The surface this binder covers, on a DUF4178 domain-containing protein from Streptosporangiaceae, spans strands, loops and a helical stretch, mixing aromatic rings with charged side chains. The binder is a 68-residue minibinder that meets it with strands and loops. Every structure and every effect on binding described here is computed rather than measured.

Target sequence: MVGKRLIQVRRAFYEFEGTVERDEGLIELSFSDGVSVRFDVGADGESLATREGPWVDPFAPPHSIENEEYIRTHGKYSAFDVSVEDPYREMIGREVSGVHSVIEQMGHKCSGIVIEFGDLRLLIEVVADGLYVSYSGA

Starting binder: EQRYPGVTVRVFRNGTLRIFDLDDELLVILPLKFHKADNIRVEVEYNPTARTLFVEFADGTKVYFDLQ

Predicted structure:
């Protein structure tokens, strides 16, 4: 990932009845070489899962009658291009300059990752079954 | 929390039901808004050849996925 140029960021957020909950959800980074990497909560709810390739919405159209009813009554997660939003906007076009794992419990579990874009840092972290993103920078 | 042929089903504390294949790849994420929190029972049928997934909740709610 180091040296790759970021061109797009997507998040998968929960949406219900026109309201989008932006507090947790997976993050997908796409680079100028055509590679996408997505980060999500691992199966244990405590580890960071990293996968290559874009996120595919399991509720992609066309919908069965049953799926339409489920979406209407419970909502779904949907992909949102957040590239033009802070903090991601300032990272678009930058190369990854560093990648650092966040290790919990004596080095046995990777619960997050820090991705550096020059002086900007993106923290991707698993907390209590959720995936959260924060940043710091100049 | 539950195992079925070819998949593992887990209920996350943030109110989602997530279904993983045997390589721990997430296949679906289902929000559980308005389901009873203390008893999430499901029946799951996964056909890995057809890449189809069926989920039925105890209250009769059904969802279907073509995971092509």
């Amino acid at each position: 990932m180091v040296g790759k140029r970021l061109i797009q960021v997507r998040r998968a957020f929960y949406e219900f009845e026109g309201t989008v909950e932006r507090d947790e959800g997976l993050i997908e980074l796409s680079f100028s070489d055509g590679v996408s990497v997505r980060f999500d909560v691992g199966a244990d709810g405590e580890s960071l899962a990293t996968r290559e390739g874009p996120w595919v919405d399991p509720f992609a159209p066309p919908h069965s009658i049953e799926n339409e009813e489920y979406i209407r009554t419970h909502g779904k997660y949907s992909a949102f291009d957040v590239s033009v939003e802070d903090p991601y906007r300032e990272m678009i076009g930058r190369e990854v300059s560093g990648v650092h794992s966040v290790i919990e419990q004596m080095g046995h579990k990777c619960s997050g990752i820090v991705i550096e874009f020059g002086d900007l840092r993106l923290l991707i972290e698993v907390v209590a079954d959720g995936l959260y993103v924060s940043y710091s920078g100049a | 929390e539950q195992r079925y042929p070819g998949v593992t089903v887990r209920v996350f504390r943030n109110g989602t039901l997530r279904i993983f294949d045997l390589d721990d790849e997430l296949l679906v994420i289902l929000p559980l808004k308005f389901h009873k929190a203390d008893n999430i029972r499901v029946e799951v049928e996964y056909n890995p050849t057809a890449r189809t997934l069926f989920v039925e909740f105890a209250d009769g709610t059904k969802v279907y996925f073509d995971l092509q």

Round 1 tries F34R in a binder loop, and the design is predicted to bind more tightly. The phenylalanine rests against target F16. Arginine, with its long stem and polar tip, keeps that contact, lies against target H74 and hydrogen-bonds to target Y14. This becomes the running best.

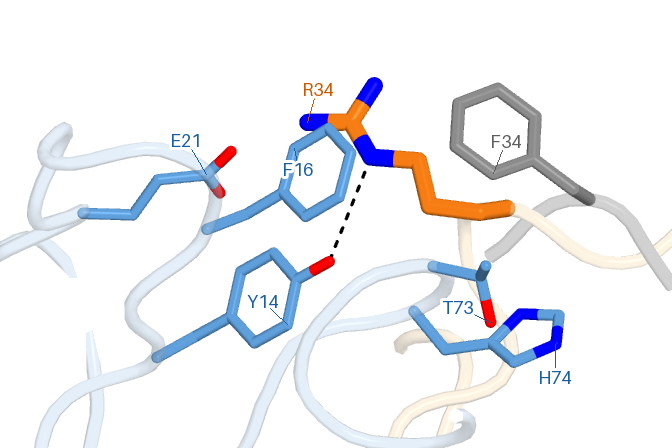
F34R near target Y14, F16 and H74, with the old side chain gray, the new one orange and target residues blue. Here and below, any dashes link polar atoms that lie close in one sampled model; the text goes by what most predictions agree on, which may be fewer bonds.

In round 2, F12M/K33V leaves predicted affinity about the same. On a binder strand, methionine retains the ring's contact with target D129 but loses target V41 and G45. In the loop, valine still touches target Y14 but cannot form lysine's salt bridge to target E21. These losses seem tolerable, and the running best stands.

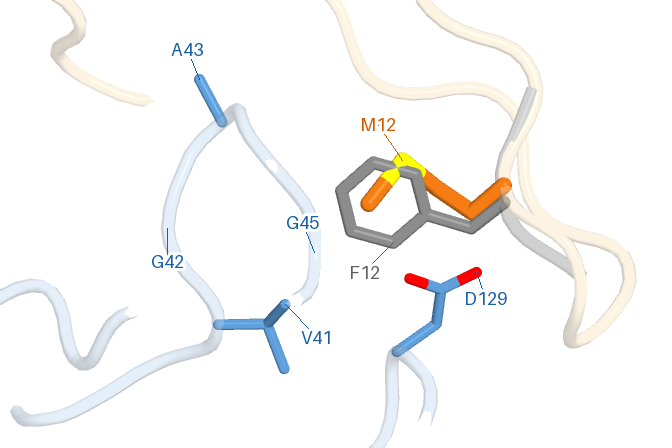
F12M beside target V41, G45 and D129.

Round 3 tests R34G, with little expected effect on affinity. Glycine gives up target Y14 and F16 and only grazes H74, while binder K33 picks up contacts with target F16 and H74. The neighbor may compensate, or the earlier gain may owe more to removing phenylalanine than to adding arginine. R34 stays.

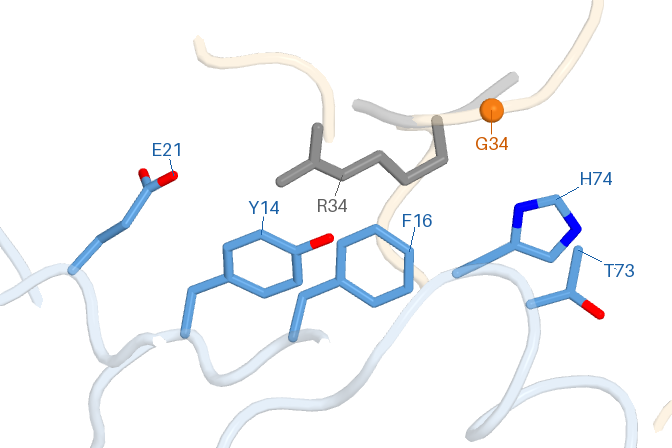
R34G beside target Y14, F16 and H74.

Round 4 brings D24G/H35M, a pair of loop replacements expected to enhance affinity. Glycine loses aspartate's contact with target A43 but keeps the backbone hydrogen bond to target R51. Methionine drops histidine's hydrogen bond to target Y70 and still lies against H74. A more flexible loop or a better nonpolar fit could be responsible, but neither replacement is tested alone. Both enter the running best.

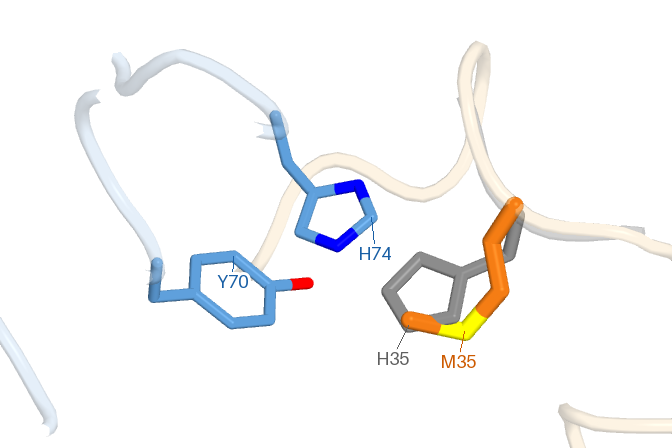
H35M next to target Y70 and H74.

With T16S in round 5, predicted binding hardly changes. Both side chains sit on a binder strand against target Y77, so threonine's extra methyl group appears dispensable. Binder P31 gains contact with target H74 and Y77, to no evident benefit, and the replacement is set aside.

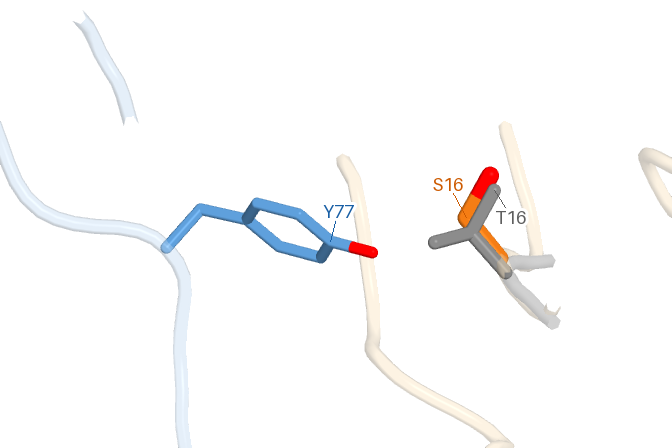
T16S against target Y77.

Round 6 makes P31D, and the design is predicted to bind far more weakly. The proline, on a binder strand, nestles among target Y14, Y70, G75 and K76. Aspartate retains only the Y14 contact and the backbone hydrogen bond to Y70, and binder R34 and T61 also lose packing. A carboxylate is probably costly to bury in this aromatic niche, and proline's rigidity may be missed too. P31 remains.

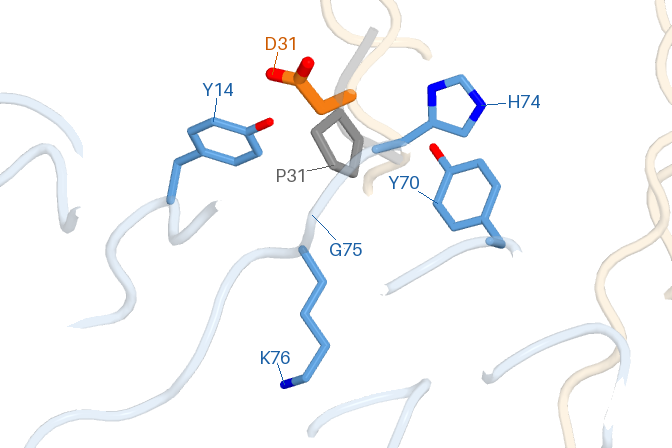
P31D among target Y14, Y70, H74, G75 and K76.

In round 7, I40R is expected to enhance affinity. Neither side chain at this binder loop position touches the target consistently. Binder E25 regains packing against target R51, but it did so in round 5 without benefit, so the contacts do not explain the gain. R40 joins the running best.

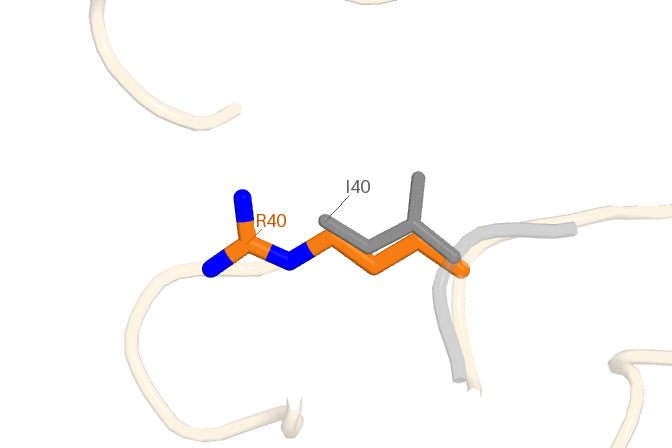
I40R, with no target residue close enough to draw.

Round 8 combines E25D/V63I, and the pair is predicted to bind more weakly. In its binder loop, glutamate forms salt bridges with target R38 and R51, whereas the shorter aspartate reaches only R51. On a binder strand, isoleucine meets target F59 and Y70 as valine does, but with more bulk. Binder R18 also loses a salt bridge to target E24. Lost reach or crowding could be the cause, and the pair is dropped.

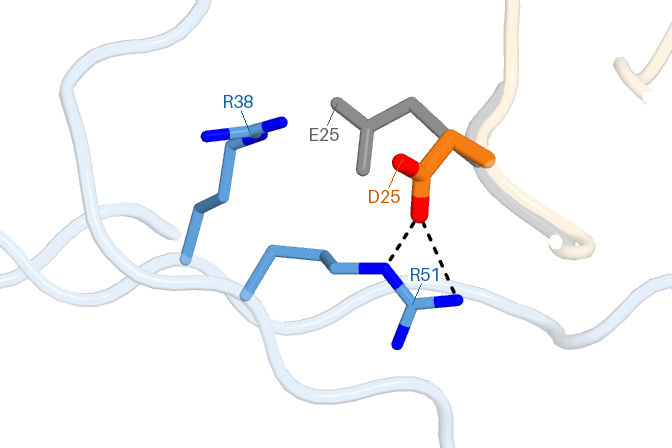
E25D facing target R38 and R51.

For round 9, T49E makes no appreciable difference to predicted affinity. This binder loop position has no lasting target contact before or after, so the new charge presumably finds no partner. The running best is unchanged.

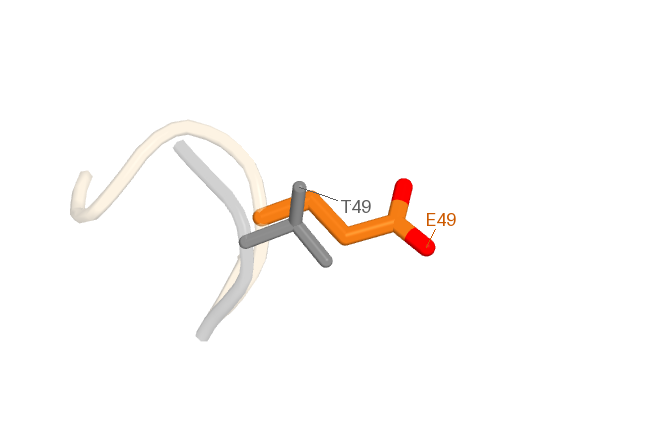
T49E, with no target residue within drawing range.

Round 10 tries E25D alone, and predicted binding holds about level. The salt bridge to target R38 disappears again, as does binder D23's backbone hydrogen bond to target R51, while aspartate still pairs with R51. The decline in round 8 therefore seems to come from V63I or from the combination. E25 is retained.

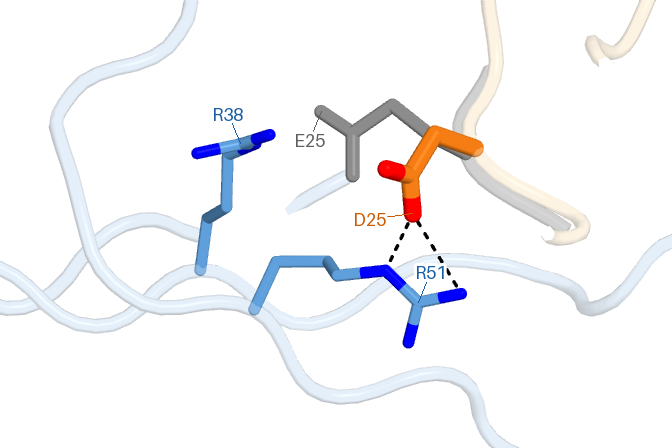
E25D alongside target R38 and R51.

Round 11 introduces G15L/T16S, which is predicted to bind more tightly. Binder position 15 makes no stable target contact as either residue. Serine still touches target Y77, and binder P31 again gains target H74 and Y77. Because T16S alone was neutral on an earlier design, the leucine or the pairing probably matters, perhaps by steadying their strand. Both are carried forward.

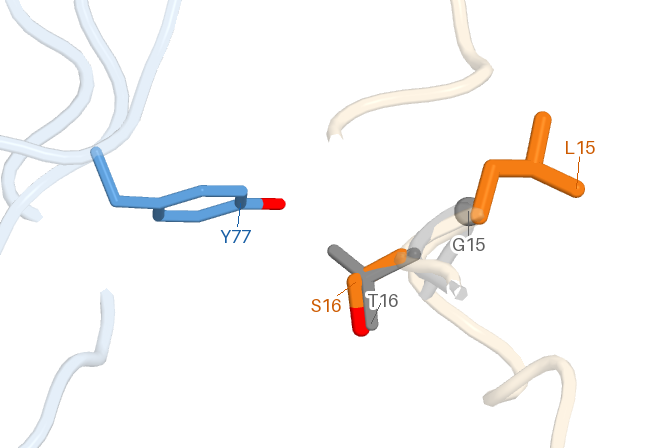
G15L/T16S near target Y77.

In round 12, R18L is expected to reduce affinity. From its binder strand, arginine forms a salt bridge with target D40, while leucine makes no sustained contact. Binder S16 trades packing on target Y77 for a hydrogen bond, and binder P31 loses target H74 and Y77. This acidic patch appears to favor a long, positive partner, and R18 stays.

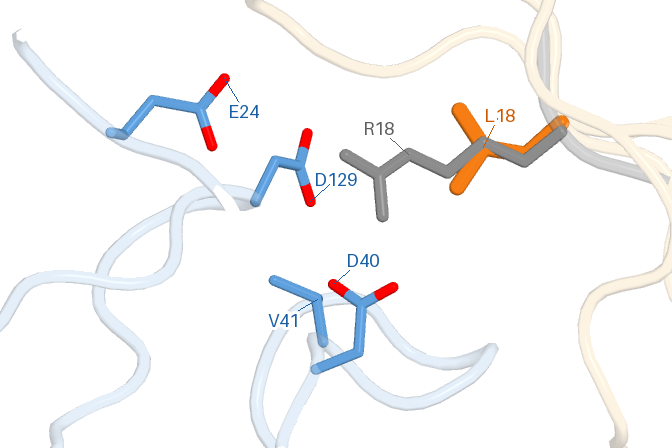
R18L near target E24, D40, V41 and D129.

Round 13 pairs L26Q/V63A, leaving expected affinity much as it was. Binder loop position 26 only brushes target D40 with either side chain. Alanine gives up valine's packing against target F59 and Y70, while binder K62 gains contact with target E66 and binder R34 hydrogen-bonds to target Y14. Position 63 may accept a smaller side chain more readily than a larger one. Neither replacement is kept.

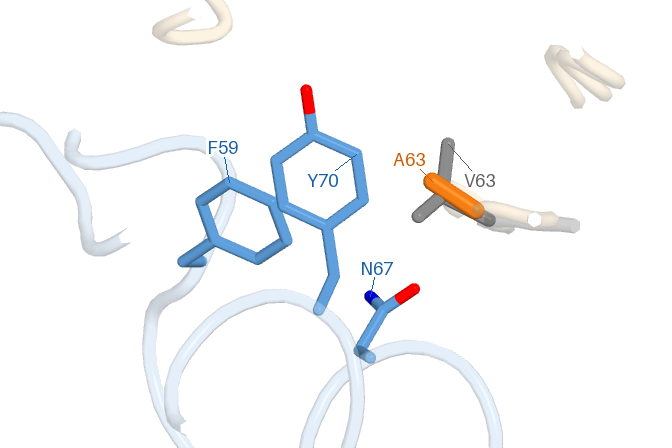
V63A beside target F59, N67 and Y70.

L26Q by itself, in round 14, is also predicted to bind about as tightly as the running best. Glutamine could donate a hydrogen bond to target D40, yet it only skims that residue, as leucine does. This suggests that V63A was close to neutral too. L26 remains.

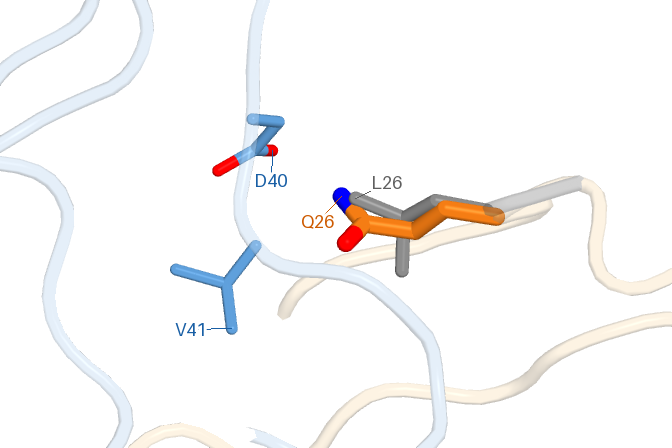
L26Q near target D40 and V41.

Round 15 tests A37P, and predicted affinity barely moves. Neither residue engages the target, and this binder loop seems to accommodate proline's restricted backbone. The running best keeps alanine.

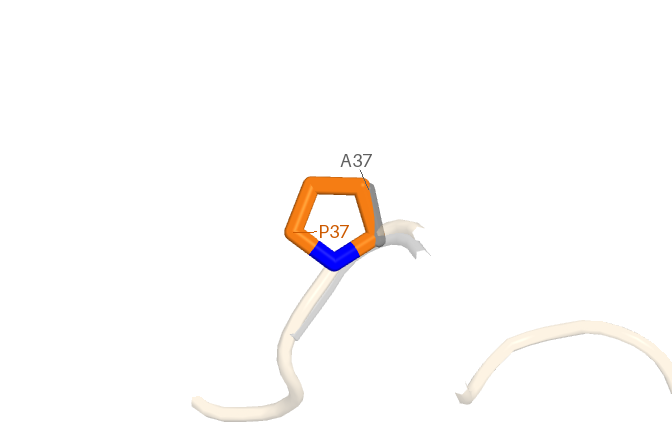
A37P, with no target residue near enough to show.

In round 16, L26Q/V42A produces no clear shift in predicted binding. Glutamine again just grazes target D40, and binder position 42, on a strand, has no persistent target contact as valine or alanine. The pair is not adopted.

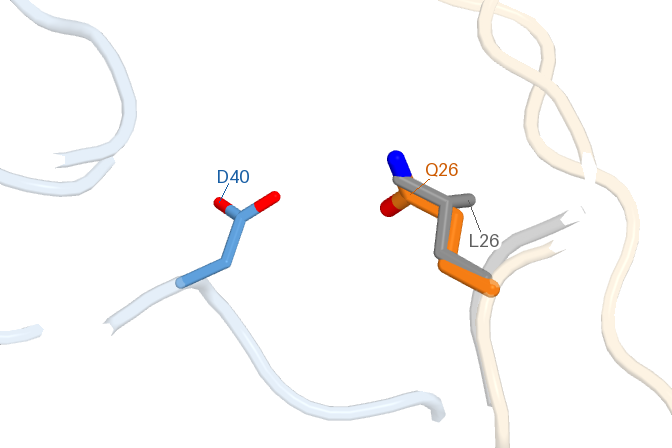
L26Q next to target D40.

The best design overall comes from round 11 and carries G15L/T16S/D24G/F34R/H35M/I40R. It is predicted to bind far more tightly than the starting binder, and its interface is modelled with confidence.

Final binder: EQRYPGVTVRVFRNLSLRIFDLDGELLVILPLKRMKADNRRVEVEYNPTARTLFVEFADGTKVYFDLQ

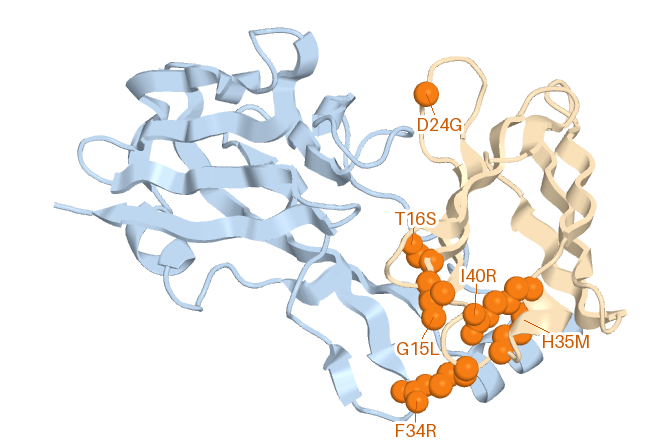
The final complex, with the target pale blue, the binder pale orange and side chains that differ from the start as orange spheres.

The predictions favor a binder that covers this target's aromatic surface with nonpolar side chains and meets its acidic patch with a positive charge. The clearest preferences are proline at binder position 31, among target Y14, Y70, H74 and Y77, and arginine at binder position 18, opposite target D40. Binder V28, L30, F57 and F65 cover target P58, F59 and Y70, and binder R13 pairs with target D129, although none of these is varied.

Elsewhere there is latitude. Binder position 25 accepts either acid facing target R51, position 16 takes a small hydroxyl side chain, and position 34 does as well with glycine as with arginine. G24 and M35 are favored as a pair, and the gains that accompany L15 and R40 show that positions without direct contact deserve attention. The predictions argue most strongly against aspartate in the proline's niche, plainly against trading R18 for leucine, and tentatively against extra bulk at binder position 63.